Tuning a nanobody against a FeoA-like domain

A lone tryptophan sits among the strands, loops and helices of this site on a ferrous iron transporter FeoA-like domain-containing protein from Rhodospirillaceae. The binder is a nanobody. Every structure and binding verdict here comes from computation, not experiment.

Target sequence: MTHLSPQTSQGQTAPVTVRALPLGEAREGDVVRVITFRGGGRAVEELLAAGLTPGRVCSVAGMGPGGAVLVDFEGRRLAIGGNVARDIWVRLVGA

Starting nanobody: QVKLQESGGGLVQPGESLTLSCAVSVRDFDRFVLGWYRQAPGKQREMVASINNAGIASYLDSVKGRFTVSRDNTKNTVKLQMNSLKPEDTAIYYCNALRLLGGDAEDYWGQGTQVTVSS

Predicted starting complex, target first:
């Protein structure tokens, strides 16, 4: 795993745009890494307790109505409602 | 221009504590996700702790219960309280700030501060 964003660890200053998107905008078949959750609340706490934590790699197994997302990770399958999926920020992993 | 300035690193004995601080020079600090990463010699950089815009923190398993991340949105700072330090915590610690945008993010890194726990 690369340890650096494009800033190369020396520094500060110029921003680097990283490819990051809400989970609700991912597509079936994507492999993503969780970066963070925007906001809080019970739903976020439940997802964290279920193991969907920053750094976790998961695959998008399907999309449902209202932006709902079905994800697979660590042998589990988890359904995430559209409201919550908009607040989970991920990065695409590989192609 | 966004500047991140870490402070608080140093040399300590096992079992001692340190507080790292990072000042982030921005006007929209409340839109950022803040984090601390570390890199030991010969190892890849790893996330140690992150704290999102709502104050929800996440931690590397090996530091849970010993480290606490916090943010102060009035002073534009993120801090890492490191208790019960161990030699394996020796690393350069980097402040990370991620500004969330509507389909992209801007990623910013500090220069790093050395933490050394004597063995």
């Amino acid at each position: 795993m690369t340890h650096l964003s494009p800033q190369t660890s020396q520094g500060q200053t110029a921003p680097v745009t990283v490819r990051a998107l809400p989970l609700g905008e991912a597509r079936e078949g994507d492999v993503v890494r969780v970066i963070t959750f925007r906001g809080g609340g019970r739903a976020v706490e439940e997802l964290l307790a279920a193991g969907l934590t920053p750094g976790r790699v998961c695959s998008v197994a399907g999309m449902g109505p209202g932006g709902a997302v079905l994800v697979d990770f660590e042998g589990r399958r988890l359904a995430i409602g559209g409201n919550v999926a908009r607040d989970i920020w991920v990065r695409l992993v590989g192609a | 221009q966004v500047k991140l300035q870490e402070s608080g690193g140093g040399l300590v004995q096992p079992g001692e504590s340190l507080t790292l601080s990072c000042a982030v020079s921005v006007r929209d600090f409340d839109r950022f996700v803040l984090g601390w990463y570390r890199q030991a010699p010969g190892k890849q950089r790893e996330m140690v702790a992150s704290i999102n815009n709502a104050g929800i923190a996440s931690y590397l398993d090996s530091v849970k219960g010993r480290f606490t991340v916090s943010r102060d949105n009035t002073k534009n700072t993120v801090k890492l309280q490191m208790n019960s330090l161990k030699p394996e915590d020796t690393a350069i610690y980097y402040c990370n700030a991620l500004r969330l945008l509507g389909g992209d993010a801007e990623d910013y890194w500090g220069q790093g501060t050395q933490v050394t726990v004597s063995s």

Each variant is made from, and compared with, the best design so far, called the template. Numbering is sequential along each chain, and residues belong to the nanobody unless marked as the target's.

Problem: Does L100P in CDR3 hurt or help binding? The starting nanobody cannot be placed reliably on the target, so L100's contacts are unknown.

Solution: It is predicted to hurt. The variant's placement is also uncertain, so contacts offer no explanation.

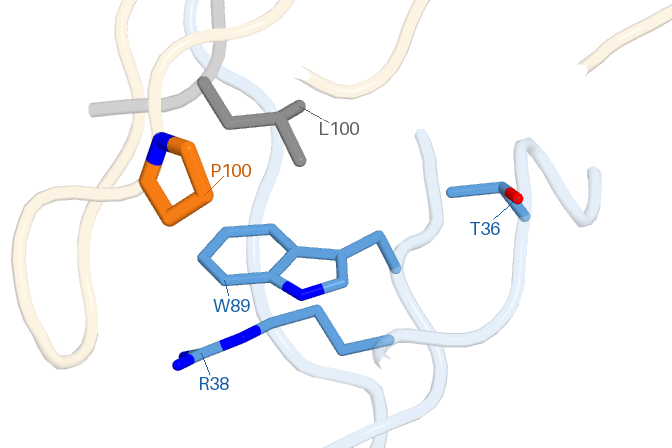
L100P near target T36, R38 and W89, with the old side chain gray, the new one orange and target residues blue. Here and below, any dashes link polar atoms that lie close in one sampled model; a bond that most other predictions lack is treated as absent in the text.

Problem: I56N in CDR2 and L98T in CDR3 make two hydrophobic residues polar, neither with known contacts. Is that beneficial, detrimental or neutral?

Solution: Detrimental, by prediction. No dependable pose emerges to show why.

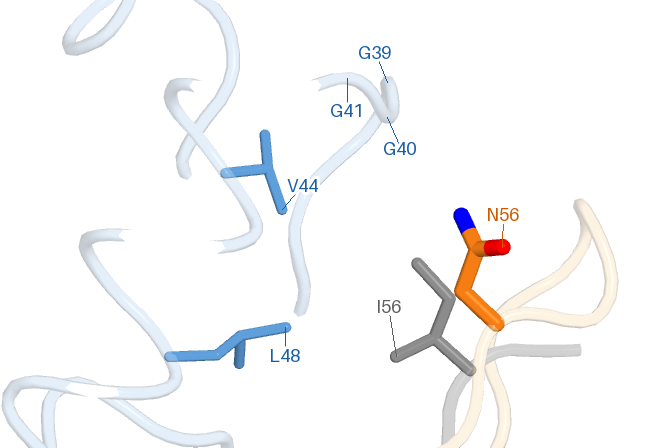
I56N near target G40, V44 and L48.

Problem: L101G and G103R change two CDR3 residues whose partners are likewise unknown. Do they make a better binder?

Solution: Yes, predicted binding improves, and this becomes the template. The nanobody now has a clear pose: G101's backbone hydrogen-bonds to target R38, and R103 forms a salt bridge with target E25. Charge pairing and a more flexible loop may both contribute.

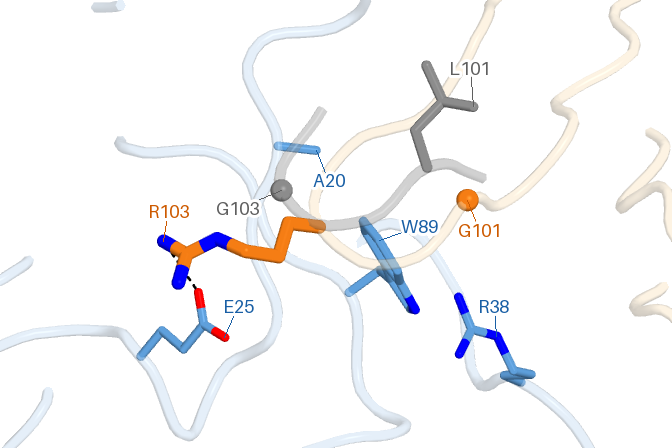
L101G and G103R with target A20, E25, R38 and W89.

Problem: Do R103Y and A105N in CDR3 disrupt association? R103 pairs with target E25, and A105 shares a backbone hydrogen bond with target V18.

Solution: Yes, modelled association is severely disrupted. The pose becomes uncertain, perhaps because tyrosine lacks the positive charge or asparagine crowds the backbone pairing.

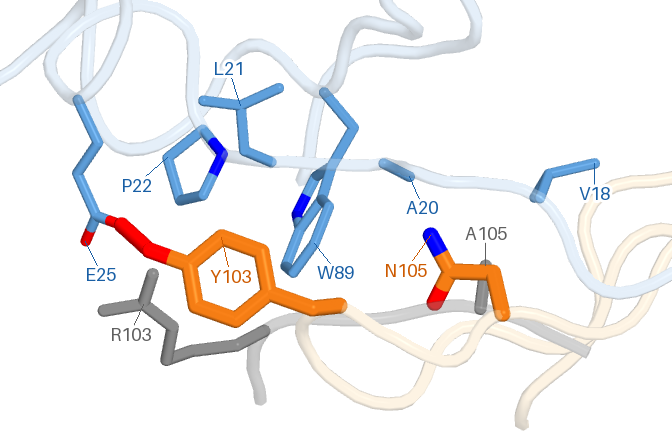
R103Y and A105N with target V18, A20, E25 and W89.

Problem: Does the nanobody attach better after N52F and L100I? N52 in CDR2 hydrogen-bonds to the backbone of target F37 and G39, while L100 rests against target T36, R38 and W89.

Solution: No, it is expected to attach far less well, and its placement is unresolved. Phenylalanine cannot make asparagine's hydrogen bonds, a plausible cause, though both positions change together.

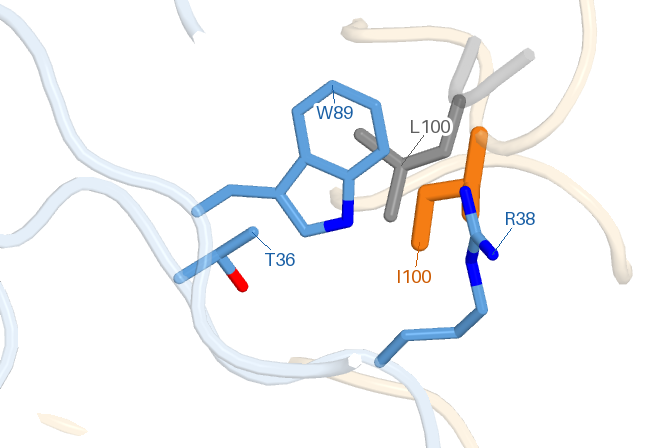
L100I laid onto the template's pose, near target T36, R38 and W89.

Problem: V33F enlarges a CDR1 residue touching target T36, and N52V replaces the amide that bonds to target F37 and G39. Should this variant be prioritized?

Solution: No, predicted binding falls sharply. No trustworthy pose remains, and crowding, lost hydrogen bonds or both could be responsible.

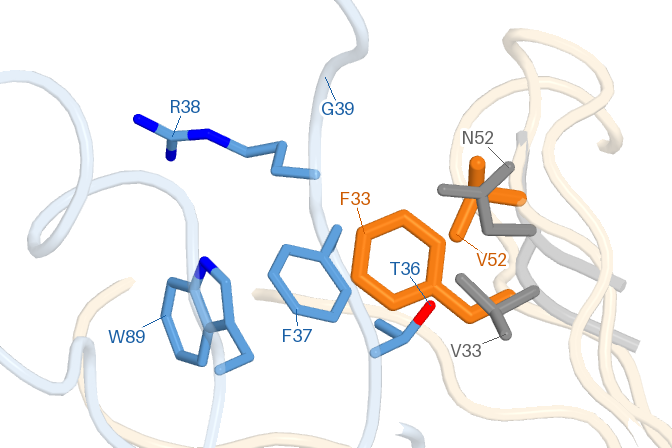
V33F and N52V with target T36, F37 and G39.

Problem: Does D104E in CDR3 hurt or help? D104 only grazes target A20 and W89.

Solution: Neither, by prediction, so the template stays. E104 brushes the same residues plus target R19. Keeping the charge at such a light contact probably changes little.

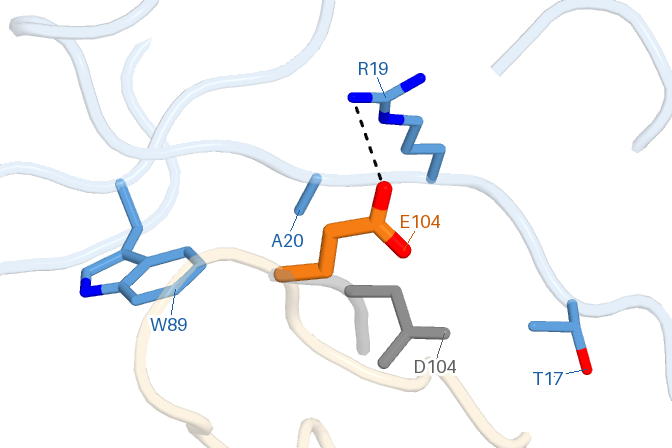
D104E near target R19, A20 and W89.

Problem: A54 in CDR2 lies against target G39. Is A54F beneficial, detrimental or neutral?

Solution: Strongly detrimental to computed binding. The nanobody loses its defined pose, suggesting that an aromatic ring does not fit so close to the target's glycine-rich loop.

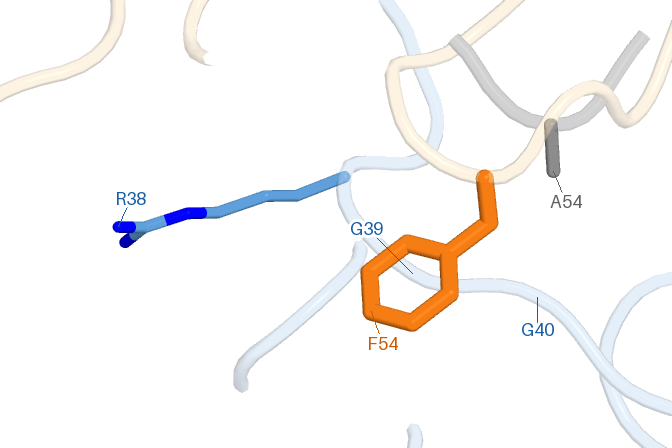
A54F beside target R38, G39 and G40.

Problem: Do L100I and D107R in CDR3 make a better binder? L100 touches target T36, R38 and W89, while D107 touches target V18 and pairs backbones with target V16.

Solution: No, predicted binding is about the same, and neither is kept. I100 retains only target R38, and R107 only the backbone bond, which presumably tolerates charge reversal. Elsewhere, R45 gains target L4, E106 gains target P15, and M47 loses target P54. Tolerance of isoleucine here points toward N52F in the earlier pair.

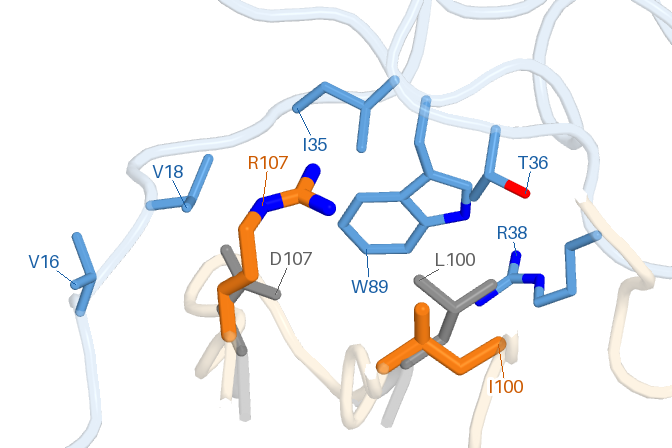
L100I and D107R with target V16, V18, T36 and R38.

Problem: Do S58R and L98Y disrupt association? S58 in CDR2 contacts target P54, and L98 lightly touches target I35 and T36.

Solution: Yes, modelled association suffers badly, leaving no clear pose. Either larger side chain might overfill the interface.

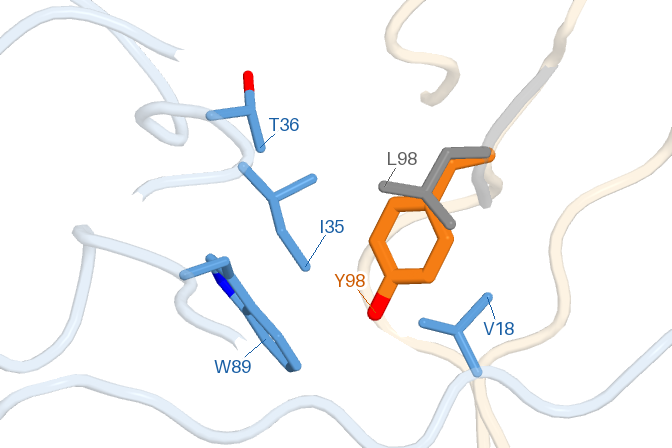
L98Y laid onto the template's pose, near target I35 and T36.

Problem: Does the nanobody attach better after G101P and G102V? G101's backbone bonds to target R38, and G102 skims target P22 and W89.

Solution: No, it is predicted to attach less well. Its placement becomes doubtful, possibly because the stiffer residues restrict how CDR3 turns.

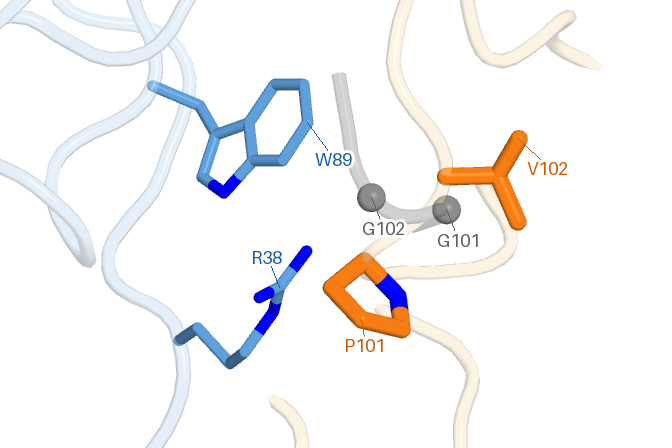
G101P and G102V laid onto the template's pose, near target R38 and W89.

Problem: G101R replaces that same glycine, whose backbone bonds to target R38. Should it be prioritized?

Solution: Yes, predicted binding rises, and this becomes the template. R101 merely grazes target W89, but R103 and D104 gain backbone hydrogen bonds with target A20. D104 also meets target T17, while D107 leaves target V18. The benefit seems indirect, through a resettled loop.

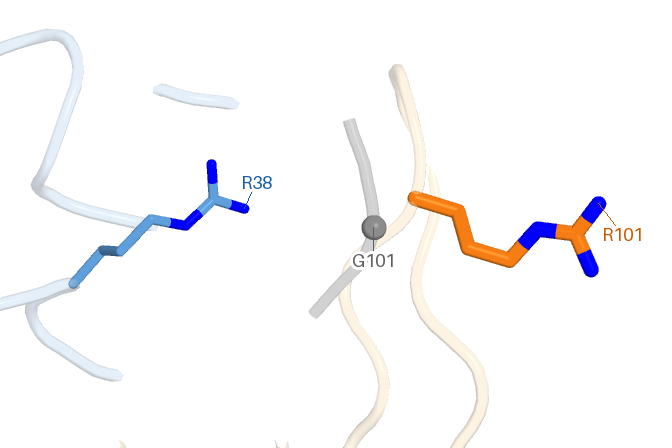
G101R near target R38.

Problem: Do S50T and N52F in CDR2 hurt or help? S50 sits just within reach of target P54, and N52 bonds to target F37 and G39.

Solution: They hurt predicted binding greatly, and the pose is unresolved. Losing N52 is again a suspect, though S50T may contribute.

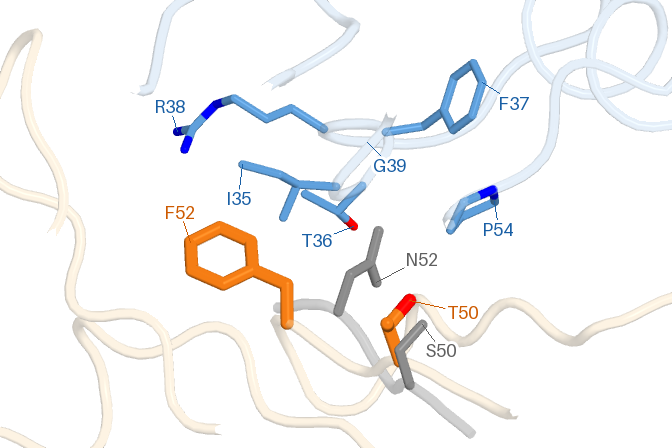
S50T and N52F with target F37, G39 and P54.

Problem: Are A54N and R101V together beneficial, detrimental or neutral? A54 touches target G39, and R101 brushes target W89.

Solution: Neutral in the model, so the template stands. N54 keeps its contact and hydrogen-bonds to target G39's backbone, while V101 has no steady partner. L98 and A105 gain target I35, and R103 gains target W89. However, N53 and D104 lose their bonds to target G39 and A20 respectively, and S58 leaves target P54. Gains and losses may cancel.

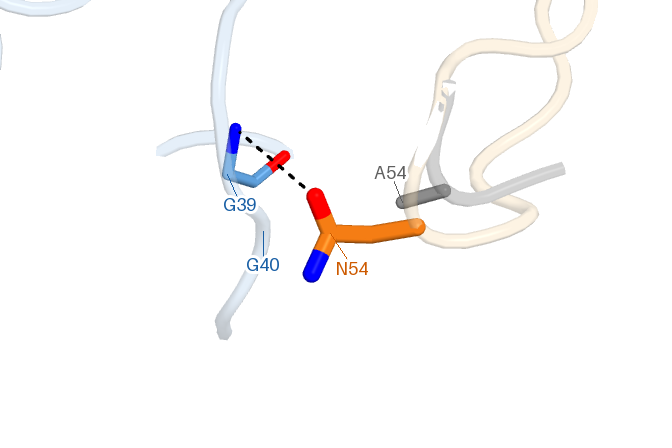
A54N beside target G39 and G40.

Problem: Do S50Y and Y108W make a better binder? S50 scarcely reaches target P54, and Y108 in CDR3 lies against target T13 and P15.

Solution: Yes, a far better one by prediction, and it becomes the template. The pose shifts. Y50 hydrogen-bonds to target T36 and the backbone of target F37, and nestles against target L48 and P54. W108 keeps only target P15. I56, L98 and L100 gain target E45, I35 and R38 respectively, while S58 loses target P54 and D104 its bond to target A20. Tyrosine's ring and hydroxyl appear to suit this mixed hydrophobic and polar patch, but its effect cannot be separated from that of W108.

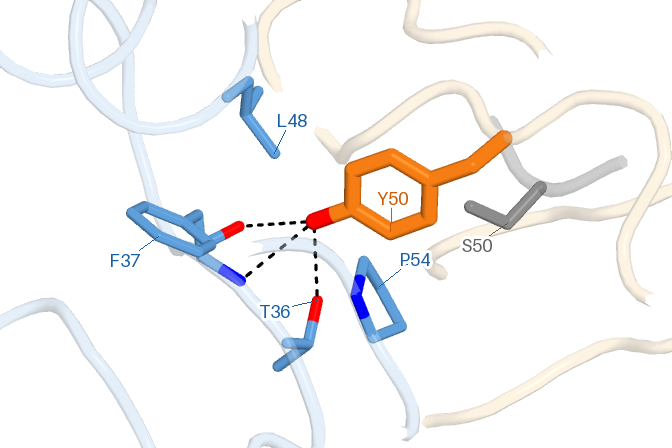
S50Y with target T36, F37, L48 and P54.

Problem: Does V33S disrupt association? V33 now makes only glancing contact with target T36.

Solution: No, modelled association is promoted, and the substitution is kept. S33 hydrogen-bonds to target T36, while I56 gains target V44 and L100 gains target T36. A small hydroxyl group likely complements threonine better than a hydrophobic side chain does.

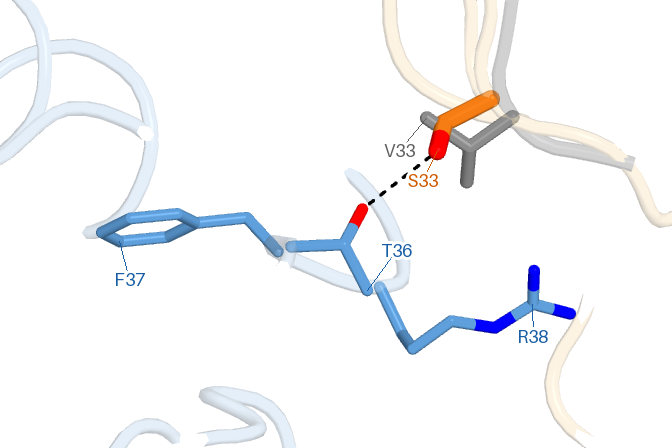
V33S near target T36, F37 and R38.

Problem: Does the nanobody attach better after N52D and R103W? N52 bonds to target F37 and G39. R103 pairs backbones with target A20, forms a salt bridge with target E25 and leans on target W89.

Solution: No, it is expected to attach far less well, with no reliable pose. Aspartate lacks asparagine's hydrogen-bond donor and tryptophan lacks arginine's charge, so either could be responsible.

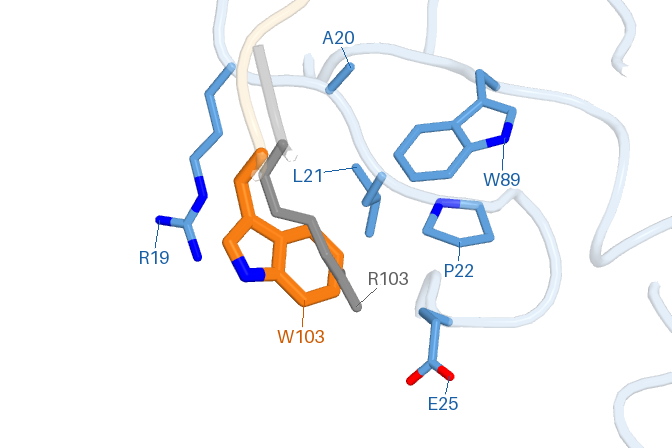
R103W with target A20, E25 and W89.

The best design carries V33S, S50Y, L101R, G103R and Y108W. It has a confidently modelled interface and is predicted to bind far better than the start.

Final nanobody: QVKLQESGGGLVQPGESLTLSCAVSVRDFDRFSLGWYRQAPGKQREMVAYINNAGIASYLDSVKGRFTVSRDNTKNTVKLQMNSLKPEDTAIYYCNALRLRGRDAEDWWGQGTQVTVSS

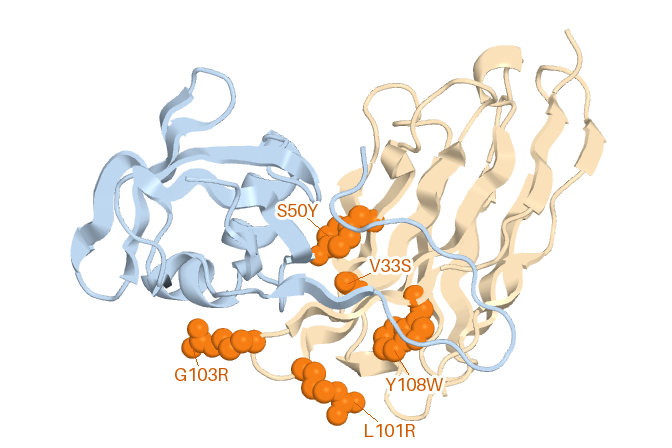
The final complex, with the target pale blue, the nanobody pale orange and substituted side chains as orange spheres.

The predictions favor hydrogen-bonding partners along target T36 to G39: serine at nanobody position 33, tyrosine at 50 and asparagine at 52. Around them, I56 meets the helix bearing target V44 and L48, while L98 and L100 together cover target I35, T36, R38 and W89. They also favor arginine at 103, reaching target E25 and W89, and a CDR3 whose backbone at 103, 105 and 107 pairs with target A20, V18 and V16. Arginine outperforms glycine at 101, apparently indirectly. Only that gain and V33S are isolated by single substitutions.

The predictions disfavor phenylalanine at 54, proline at 100, and the paired substitutions that replace N52 or R103, stiffen 101 and 102, or enlarge 58 and 98.